Side-chain choices for a nanobody against a DUF4911 protein

A methionine on one of the target's helices sits among four side chains of the starting binder, three of them aromatic. The target is a bacterial DUF4911 domain-containing protein, and the binder is a 124-residue nanobody. All structures here are computed, so every effect on binding is a prediction and not a measurement.

Target sequence: MKFLTTFKISKGFDGWLQLIDDLQPYMDKYGYKMLFASTNDDETVVYDLGEANDPDMAMKMLSEPDVINMRKEAGVDLESQEVLSTISKHKIW

Starting nanobody: DVQLVESGGGLVQPGGSLRLSCAASGFISSIKEMGWFRQAPGKEREFIGAIMISVDFIYYAVSEKGRFTISRDNSKNTLYLQMNSLRPEDTAVYYCAAARKHVFSRLPEAYDYWGQGTLVTVSS

Predicted structure:
Amino acid sequence: MKFLTTFKISKGFDGWLQLIDDLQPYMDKYGYKMLFASTNDDETVVYDLGEANDPDMAMKMLSEPDVINMRKEAGVDLESQEVLSTISKHKIW
Amino acid sequence: DVQLVESGGGLVQPGGSLRLSCAASGFISSIKEMGWFRQAPGKEREFIGAIMISVDFIYYAVSEKGRFTISRDNSKNTLYLQMNSLRPEDTAVYYCAAARKHVFSRLPEAYDYWGQGTLVTVSS
């Protein structure tokens, strides 16, 4: 299952990319994979495409206290998170 | 505005089943997600599961997967919770909730509208 998701960030896109690297053990454990990420001109919003083997496990990952704290420390505004759509197909040229 | 009314609660024996309903009324075209929560006495409100309406996608708390099933009427005004293999620890007030965006969240704060709740008691 693939999700197109958006949320606000306060510490810039490079800081968020470091968060994703740091989250790799959790993403491996819960079966989640980051396929694509992008940001706006002032680097205050992220749009990402992620793939979850099991969406229920992905929600559990996002609910882990350590993951919540890591996202907050990296500047993610957790209350701003929105799934824009589920995604069936994607392509990168 | 949106109003949510739960029904179908009651007393049931351990191992039994119960189906809860949530009727939505008012400006229901604004609702993008609906879900179920519960609150046992002295405990925090606990997420059960939710549906992202426009994509007909359902997700659950991992602990409730398998016993509880969420469904929605094709008329799109009523959300259901089918509860099977009920246990005394399932005793709680069950709440319907709705949001104006696809929140993908177990947090009660992510939801905009709430029903008044329906009591489910599981006892021998």

Numbering is sequential along each chain and follows no antibody scheme. Each trial makes one replacement in the working design, meaning the best binder so far, and is judged against it.

Trial 1. Binder Glu109, in CDR3, only grazes target Glu79. What happens to affinity when E109S is introduced?

Prediction: Affinity holds steady, and glutamate stays. Serine hydrogen-bonds to target Glu79, but that bond brings no evident advantage.

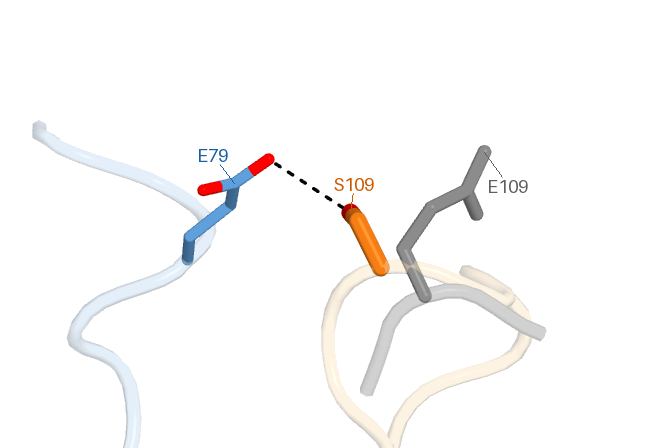
E109S beside target Glu79, with the old side chain in gray, the new one in orange and the target in blue. Here and below, any dashes link polar atoms that lie close in one sampled model; some don't hold up in repeat predictions, and the text doesn't count them.

Trial 2. Binder Met52, in CDR2, rests against target Val83. Following M52V, how does the binder compare with the working design?

Prediction: It binds far worse, so methionine stays. The variant cannot be placed reliably on the target, leaving no contacts to interpret. Perhaps a short, branched valine cannot reach the nonpolar surface that methionine covers.

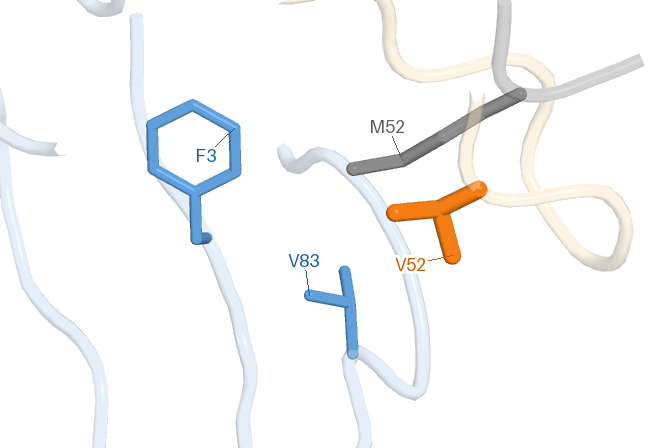
M52V with target Phe3 and Val83.

Trial 3. Binder Glu109 still lies just within reach of target Glu79. Is E109R a help, a hindrance, or neither?

Prediction: Neither, really, and it is set aside. Arginine lies against target Glu79, while binder Val62 loses touch with target Met57. Offering an opposite charge here seems to buy little.

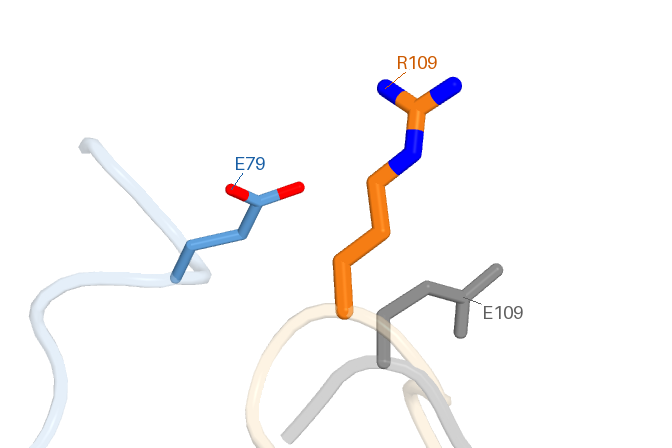
E109R with target Glu79.

Trial 4. Binder His102, in CDR3, lies against target Val83 and hydrogen-bonds to its backbone through both main chain and side chain. Is the H102M variant going to bind worse?

Prediction: No, better, and H102M enters the working design. Methionine gives up the side-chain bond but keeps the backbone pairing and the packing. Binder Met52 now reaches target Phe3, and binder Val55 reaches target Thr86. A flexible, nonpolar side chain may settle more comfortably against this strand.

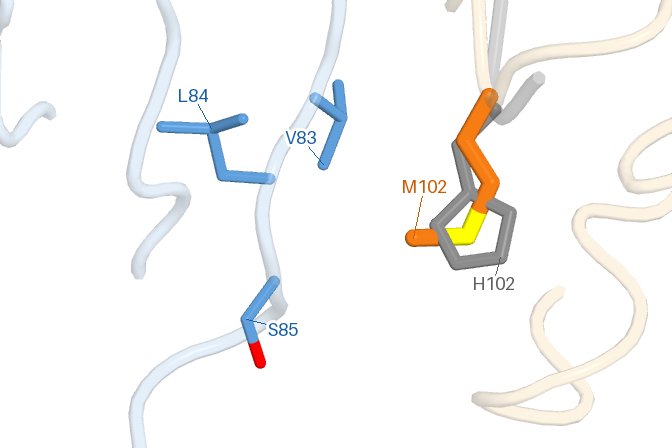
H102M with target Val83, Leu84 and Ser85.

Trial 5. Binder Glu109 now sits against target Glu79, bringing two negative charges together. Would E109S be preferred over the working design?

Prediction: No; neither binds better, so nothing changes. Serine trades the like-charge pairing for a hydrogen bond, which suggests that the repulsion costs little.

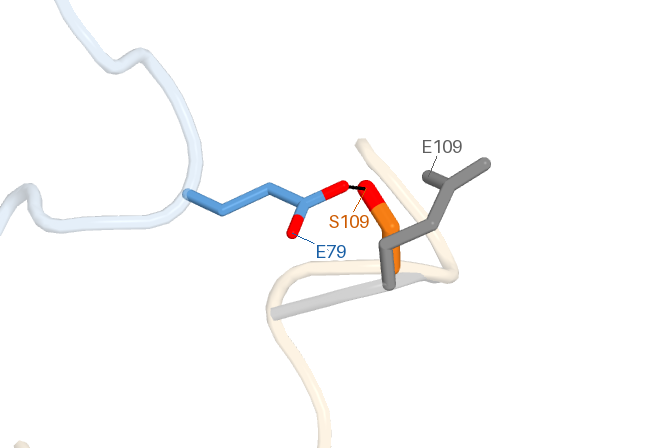
E109S in the H102M background, with target Glu79.

Trial 6. Binder Arg106, in CDR3, touches target Met59 and Ser63 and hydrogen-bonds to the latter. What does R106K do to affinity?

Prediction: Affinity falls, and arginine stays. Lysine preserves the charge and both packing contacts but lacks the hydrogen bond. It plausibly loses an anchor to the helix while offering nothing in return.

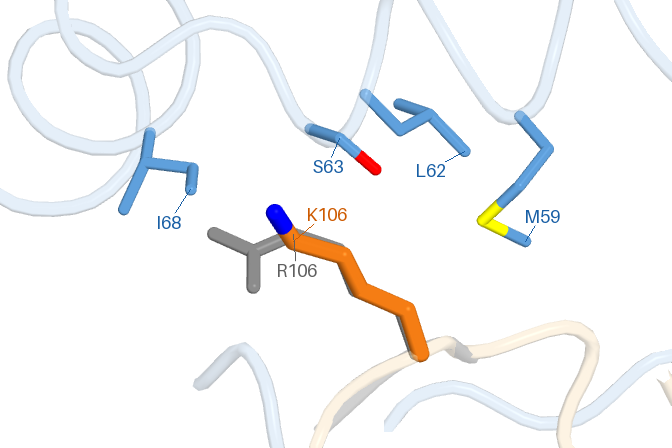
R106K with target Met59, Leu62, Ser63 and Ile68.

Trial 7. Binder Phe57, in CDR2, meets target Met1, Phe3 and Pro55. After F57Y, how does binding compare?

Prediction: It is worse, and the replacement is dropped. Tyrosine keeps target Met1 and Pro55, but both it and binder Met52 lose target Phe3. Target Asp56 also loses its hydrogen bond with binder Tyr60 and its contact with binder Val62. The added hydroxyl may crowd this corner and displace its neighbors.

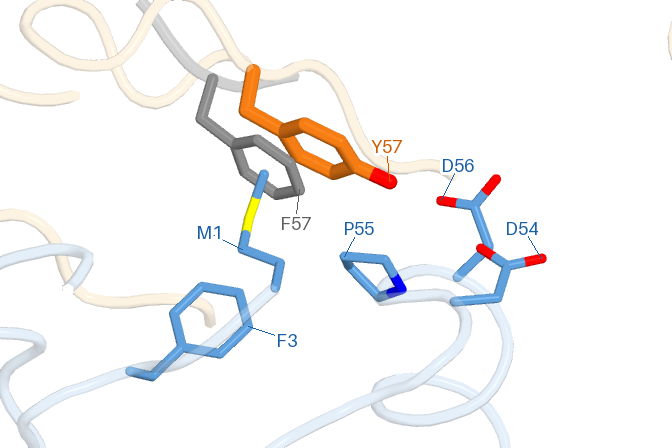
F57Y with target Met1, Phe3, Asp54, Pro55 and Asp56.

Trial 8. Binder Phe57 thus remains against target Met1, Phe3 and Pro55. What is your verdict on F57V: help, hindrance, or neither?

Prediction: A large help, and F57V is carried forward. Valine touches target Met1 and Pro55 but not Phe3. Binder Met52, Val62 and Phe104 lose contact with target Phe3, Asp56 and Val83, respectively. These losses do not explain the gain, though relief of crowding would fit both this result and the tyrosine one.

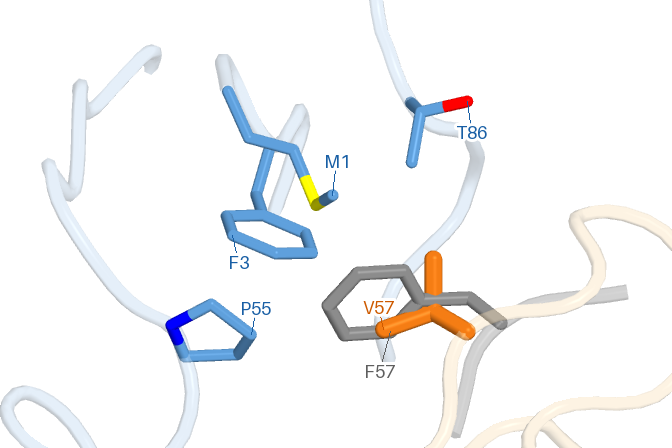
F57V with target Met1, Phe3, Pro55 and Thr86.

Trial 9. Binder Phe104, in CDR3, nestles among target Pro55, Ala58, Met59 and Leu62, with a backbone hydrogen bond to target Gln81. Is F104M going to weaken binding?

Prediction: Yes, greatly, so phenylalanine stays. Methionine keeps the bond and reaches target Phe3 and Val83, but leaves Ala58 and Leu62. Binder Val57 also loses target Pro55. A slender chain probably covers the helix less well than a broad ring.

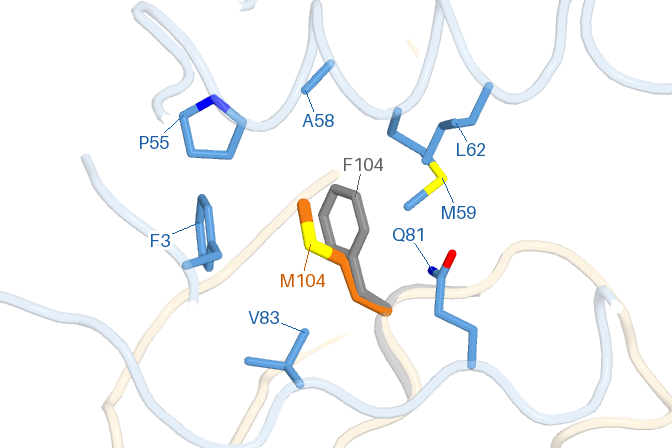
F104M with target Phe3, Pro55, Ala58, Met59, Leu62, Gln81 and Val83.

Trial 10. With F57V in place, binder Glu109 still abuts the like-charged target Glu79. Would E109S be preferred in this setting?

Prediction: No; the two bind about equally, and glutamate remains. Serine again hydrogen-bonds to target Glu79, perhaps merely replacing a bond to water.

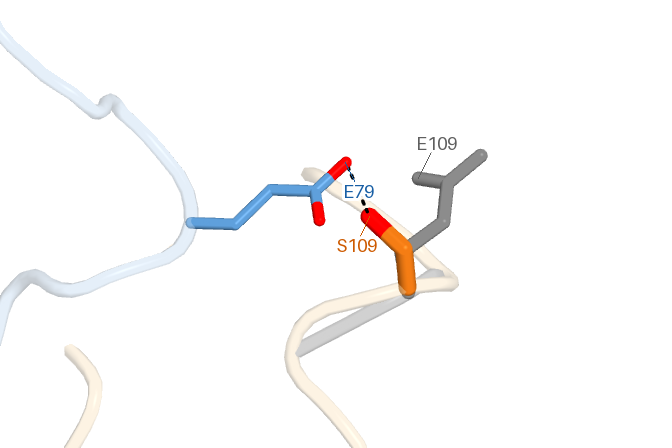
E109S in the background of H102M and F57V, with target Glu79.

Trial 11. Binder Lys101, in CDR3, lies along target Glu82. What happens to affinity with K101N?

Prediction: Affinity falls, and lysine is retained. Asparagine still touches target Glu82, and binder Leu107 gains contact with target Glu79. The likely cost is the removal of a long, positive side chain from an acidic neighborhood.

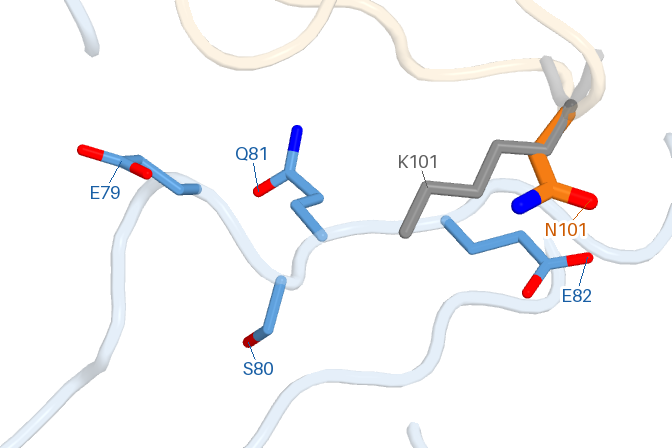
K101N with target Glu79, Ser80, Gln81 and Glu82.

Trial 12. Binder Arg106 still leans on target Met59 and Ser63, hydrogen-bonding to the serine. Following R106P, how does the binder compare with the working design?

Prediction: It binds better, and R106P is adopted. Proline keeps both packing contacts without the bond. Binder Phe47 gains target Met59, binder Met52 regains target Phe3, and binder Lys101 bonds to the backbone of target Glu79. The charge of binder Glu109 no longer crowds that glutamate, though binder Val57 loses target Pro55. Unlike lysine, proline restricts the backbone, and it may hold the loop in a shape that more than repays the lost bond.

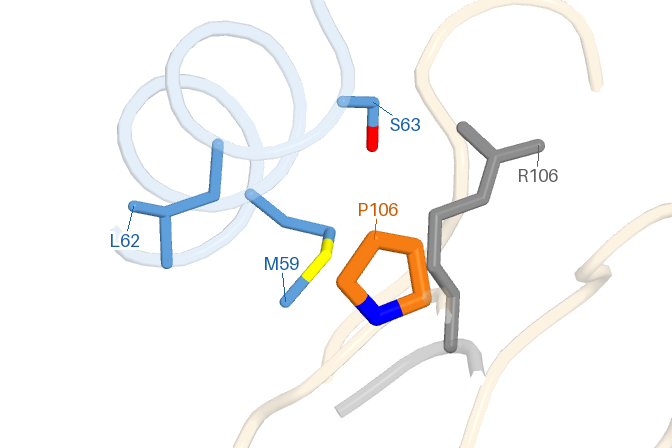
R106P with target Met59, Leu62 and Ser63.

Trial 13. Binder Phe104 now contacts target Pro55, Ala58, Met59, Leu62 and Val83. Does F104L help binding, hinder it, or do neither?

Prediction: It hinders, and the ring stays. Leucine retains the backbone bond to target Gln81 but misses Pro55 and Ala58. Binder Tyr59 picks up target Pro55, while binder Tyr60 loses its packing against target Asp56. Being nonpolar is apparently insufficient without the ring's size and shape.

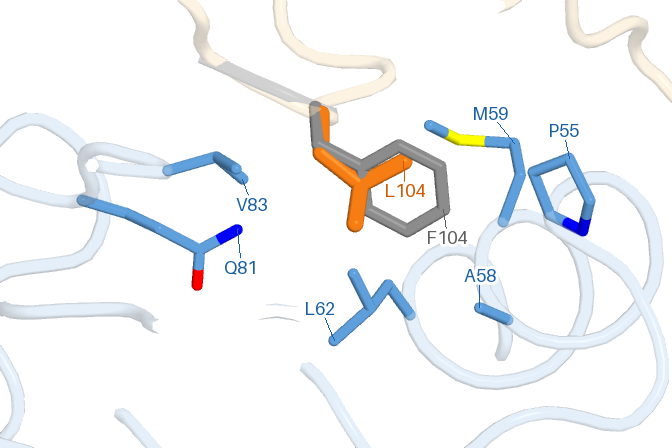
F104L with target Pro55, Ala58, Met59, Leu62, Gln81 and Val83.

Trial 14. Binder Tyr59, in CDR2, rests on target Met59. Is the Y59T variant going to bind worse?

Prediction: No, about equally, and the working design stands. Threonine still touches target Met59. Binder Pro106 gains target Leu62, while binder Tyr60 loses packing against target Asp56. This contact does not seem to require a ring.

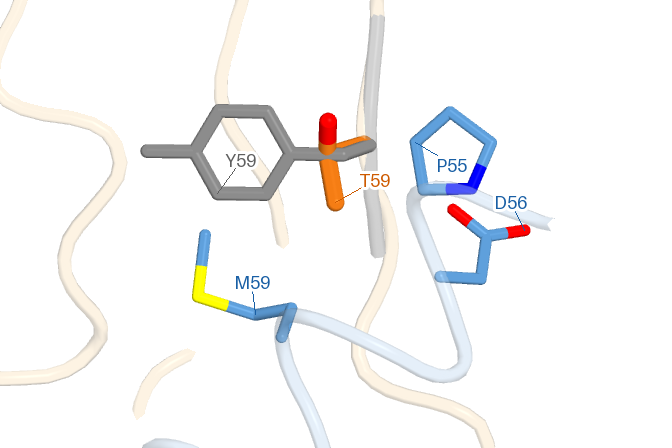
Y59T with target Pro55, Asp56 and Met59.

Trial 15. Binder Ile58, in CDR2, has only glancing contact with target Asp56. Would I58R be preferred for engaging the target?

Prediction: No; neither has the edge, and isoleucine stays. Arginine merely skims target Pro55 and Asp56, while binder Tyr59 gains contact with that proline. The new charge is probably too remote to matter.

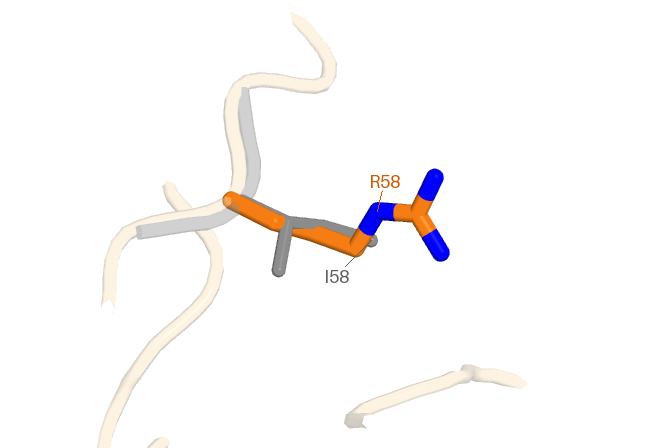
I58R, with no target residue near enough to be drawn.

Trial 16. Binder Ser105, in CDR3, just brushes target Met59. What happens to affinity when S105R is introduced?

Prediction: Affinity falls sharply, so serine stays. Arginine reaches target Glu79, and binder Val55 gains target Ser85. However, binder Met52, Pro106 and Leu107 part from target Phe3, Ser63 and Leu78, respectively. Making room for so large a side chain may disturb the loop's fit.

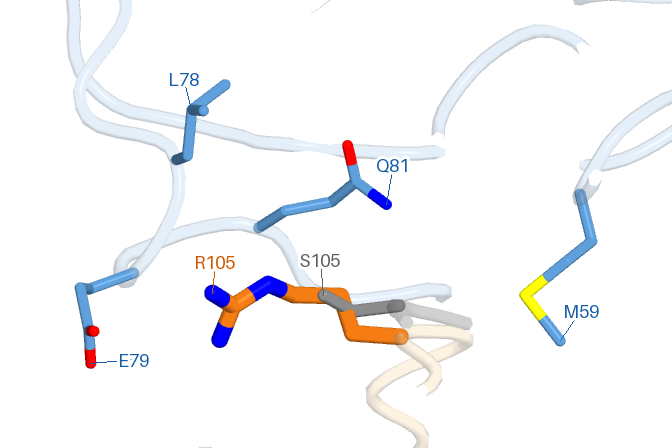
S105R with target Met59, Leu78, Glu79 and Gln81.

Trial 17. With R106P in place, binder Phe104 spans target Pro55, Ala58, Met59, Leu62 and Val83. How does F104M compare with the working design now?

Prediction: It binds worse and is not kept. Methionine holds the backbone bond and touches target Phe3, Pro55 and Val83, but loses Ala58, Met59 and Leu62. Binder Tyr59 and Pro106 gain target Pro55 and Leu62, respectively, while binder Met52 loses target Phe3. The neighbors apparently cannot make up for the ring.

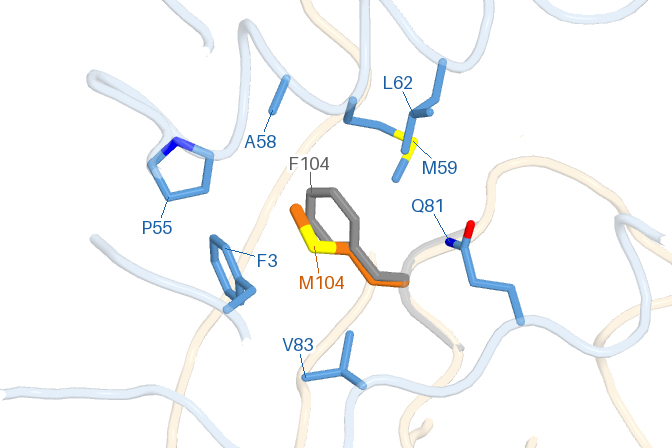
F104M in the design carrying R106P, with target Phe3, Pro55, Ala58, Met59, Leu62, Gln81 and Val83.

Trial 18. Binder Ile58 still scarcely reaches target Asp56. Would you call I58V a help, a hindrance, or neither?

Prediction: Neither, so isoleucine remains. Valine makes the same marginal contact, and binder Met52 loses target Phe3 at no evident cost. This side chain seems to contribute little to the interface.

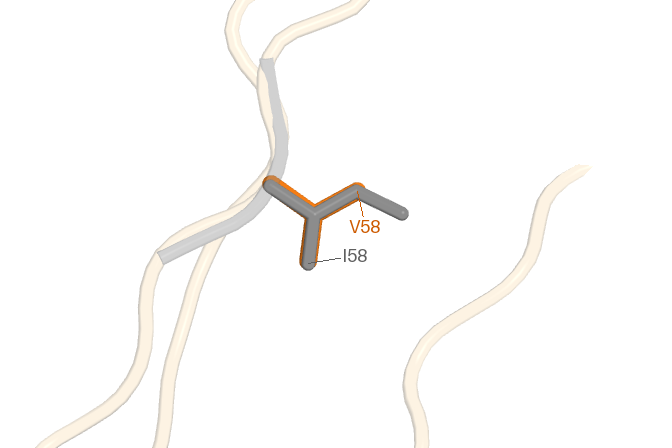
I58V, with no target residue within drawing distance.

Trial 19. Binder Lys101 touches target Glu82 and hydrogen-bonds to the backbone of target Glu79. Will K101R bind worse?

Prediction: No, about equally, and lysine stays. Arginine keeps those contacts and adds bonds to the backbones of target Ser80 and Gln81. Taken with the asparagine result, this suggests that charge and reach matter more than extra hydrogen bonds.

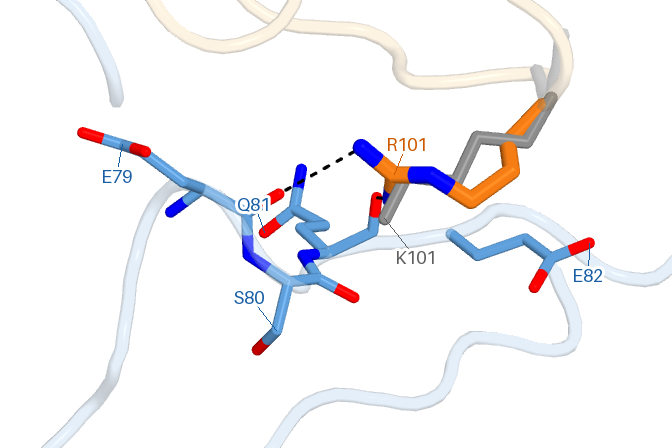
K101R with target Glu79, Ser80, Gln81 and Glu82.

The best design overall carries F57V, H102M and R106P. It is predicted to bind far better than the starting nanobody, and its interface is modeled with confidence.

Final nanobody: DVQLVESGGGLVQPGGSLRLSCAASGFISSIKEMGWFRQAPGKEREFIGAIMISVDVIYYAVSEKGRFTISRDNSKNTLYLQMNSLRPEDTAVYYCAAARKMVFSPLPEAYDYWGQGTLVTVSS

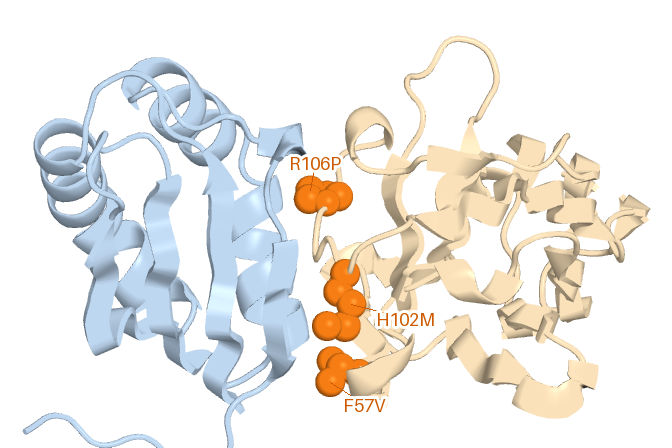
The final complex, with the target in pale blue, the binder in pale orange and the side chains that differ from the start as orange spheres.

What, then, does this target want from a binder? The predictions favor well-fitted nonpolar cover for the helix bearing target Met59 and the strand bearing target Val83. Binder Phe104 bridges the two, and neither leucine nor methionine matches it. Along the strand, the models favor binder Met52 over valine and binder Met102 over histidine, with backbone hydrogen bonds tying CDR3 to target Gln81 and Val83.

Around that core, the predictions favor a compact valine at binder position 57, proline at 106, and a long, positive side chain at 101 near the target's glutamates. Binder positions 58, 59 and 109 tolerate the replacements tried without rewarding them. The choices to avoid, on these predictions, are aromatic bulk at binder position 57, arginine in place of the small serine at 105, lysine at 106, a shortened side chain at 52 or 101, and loss of the ring at 104.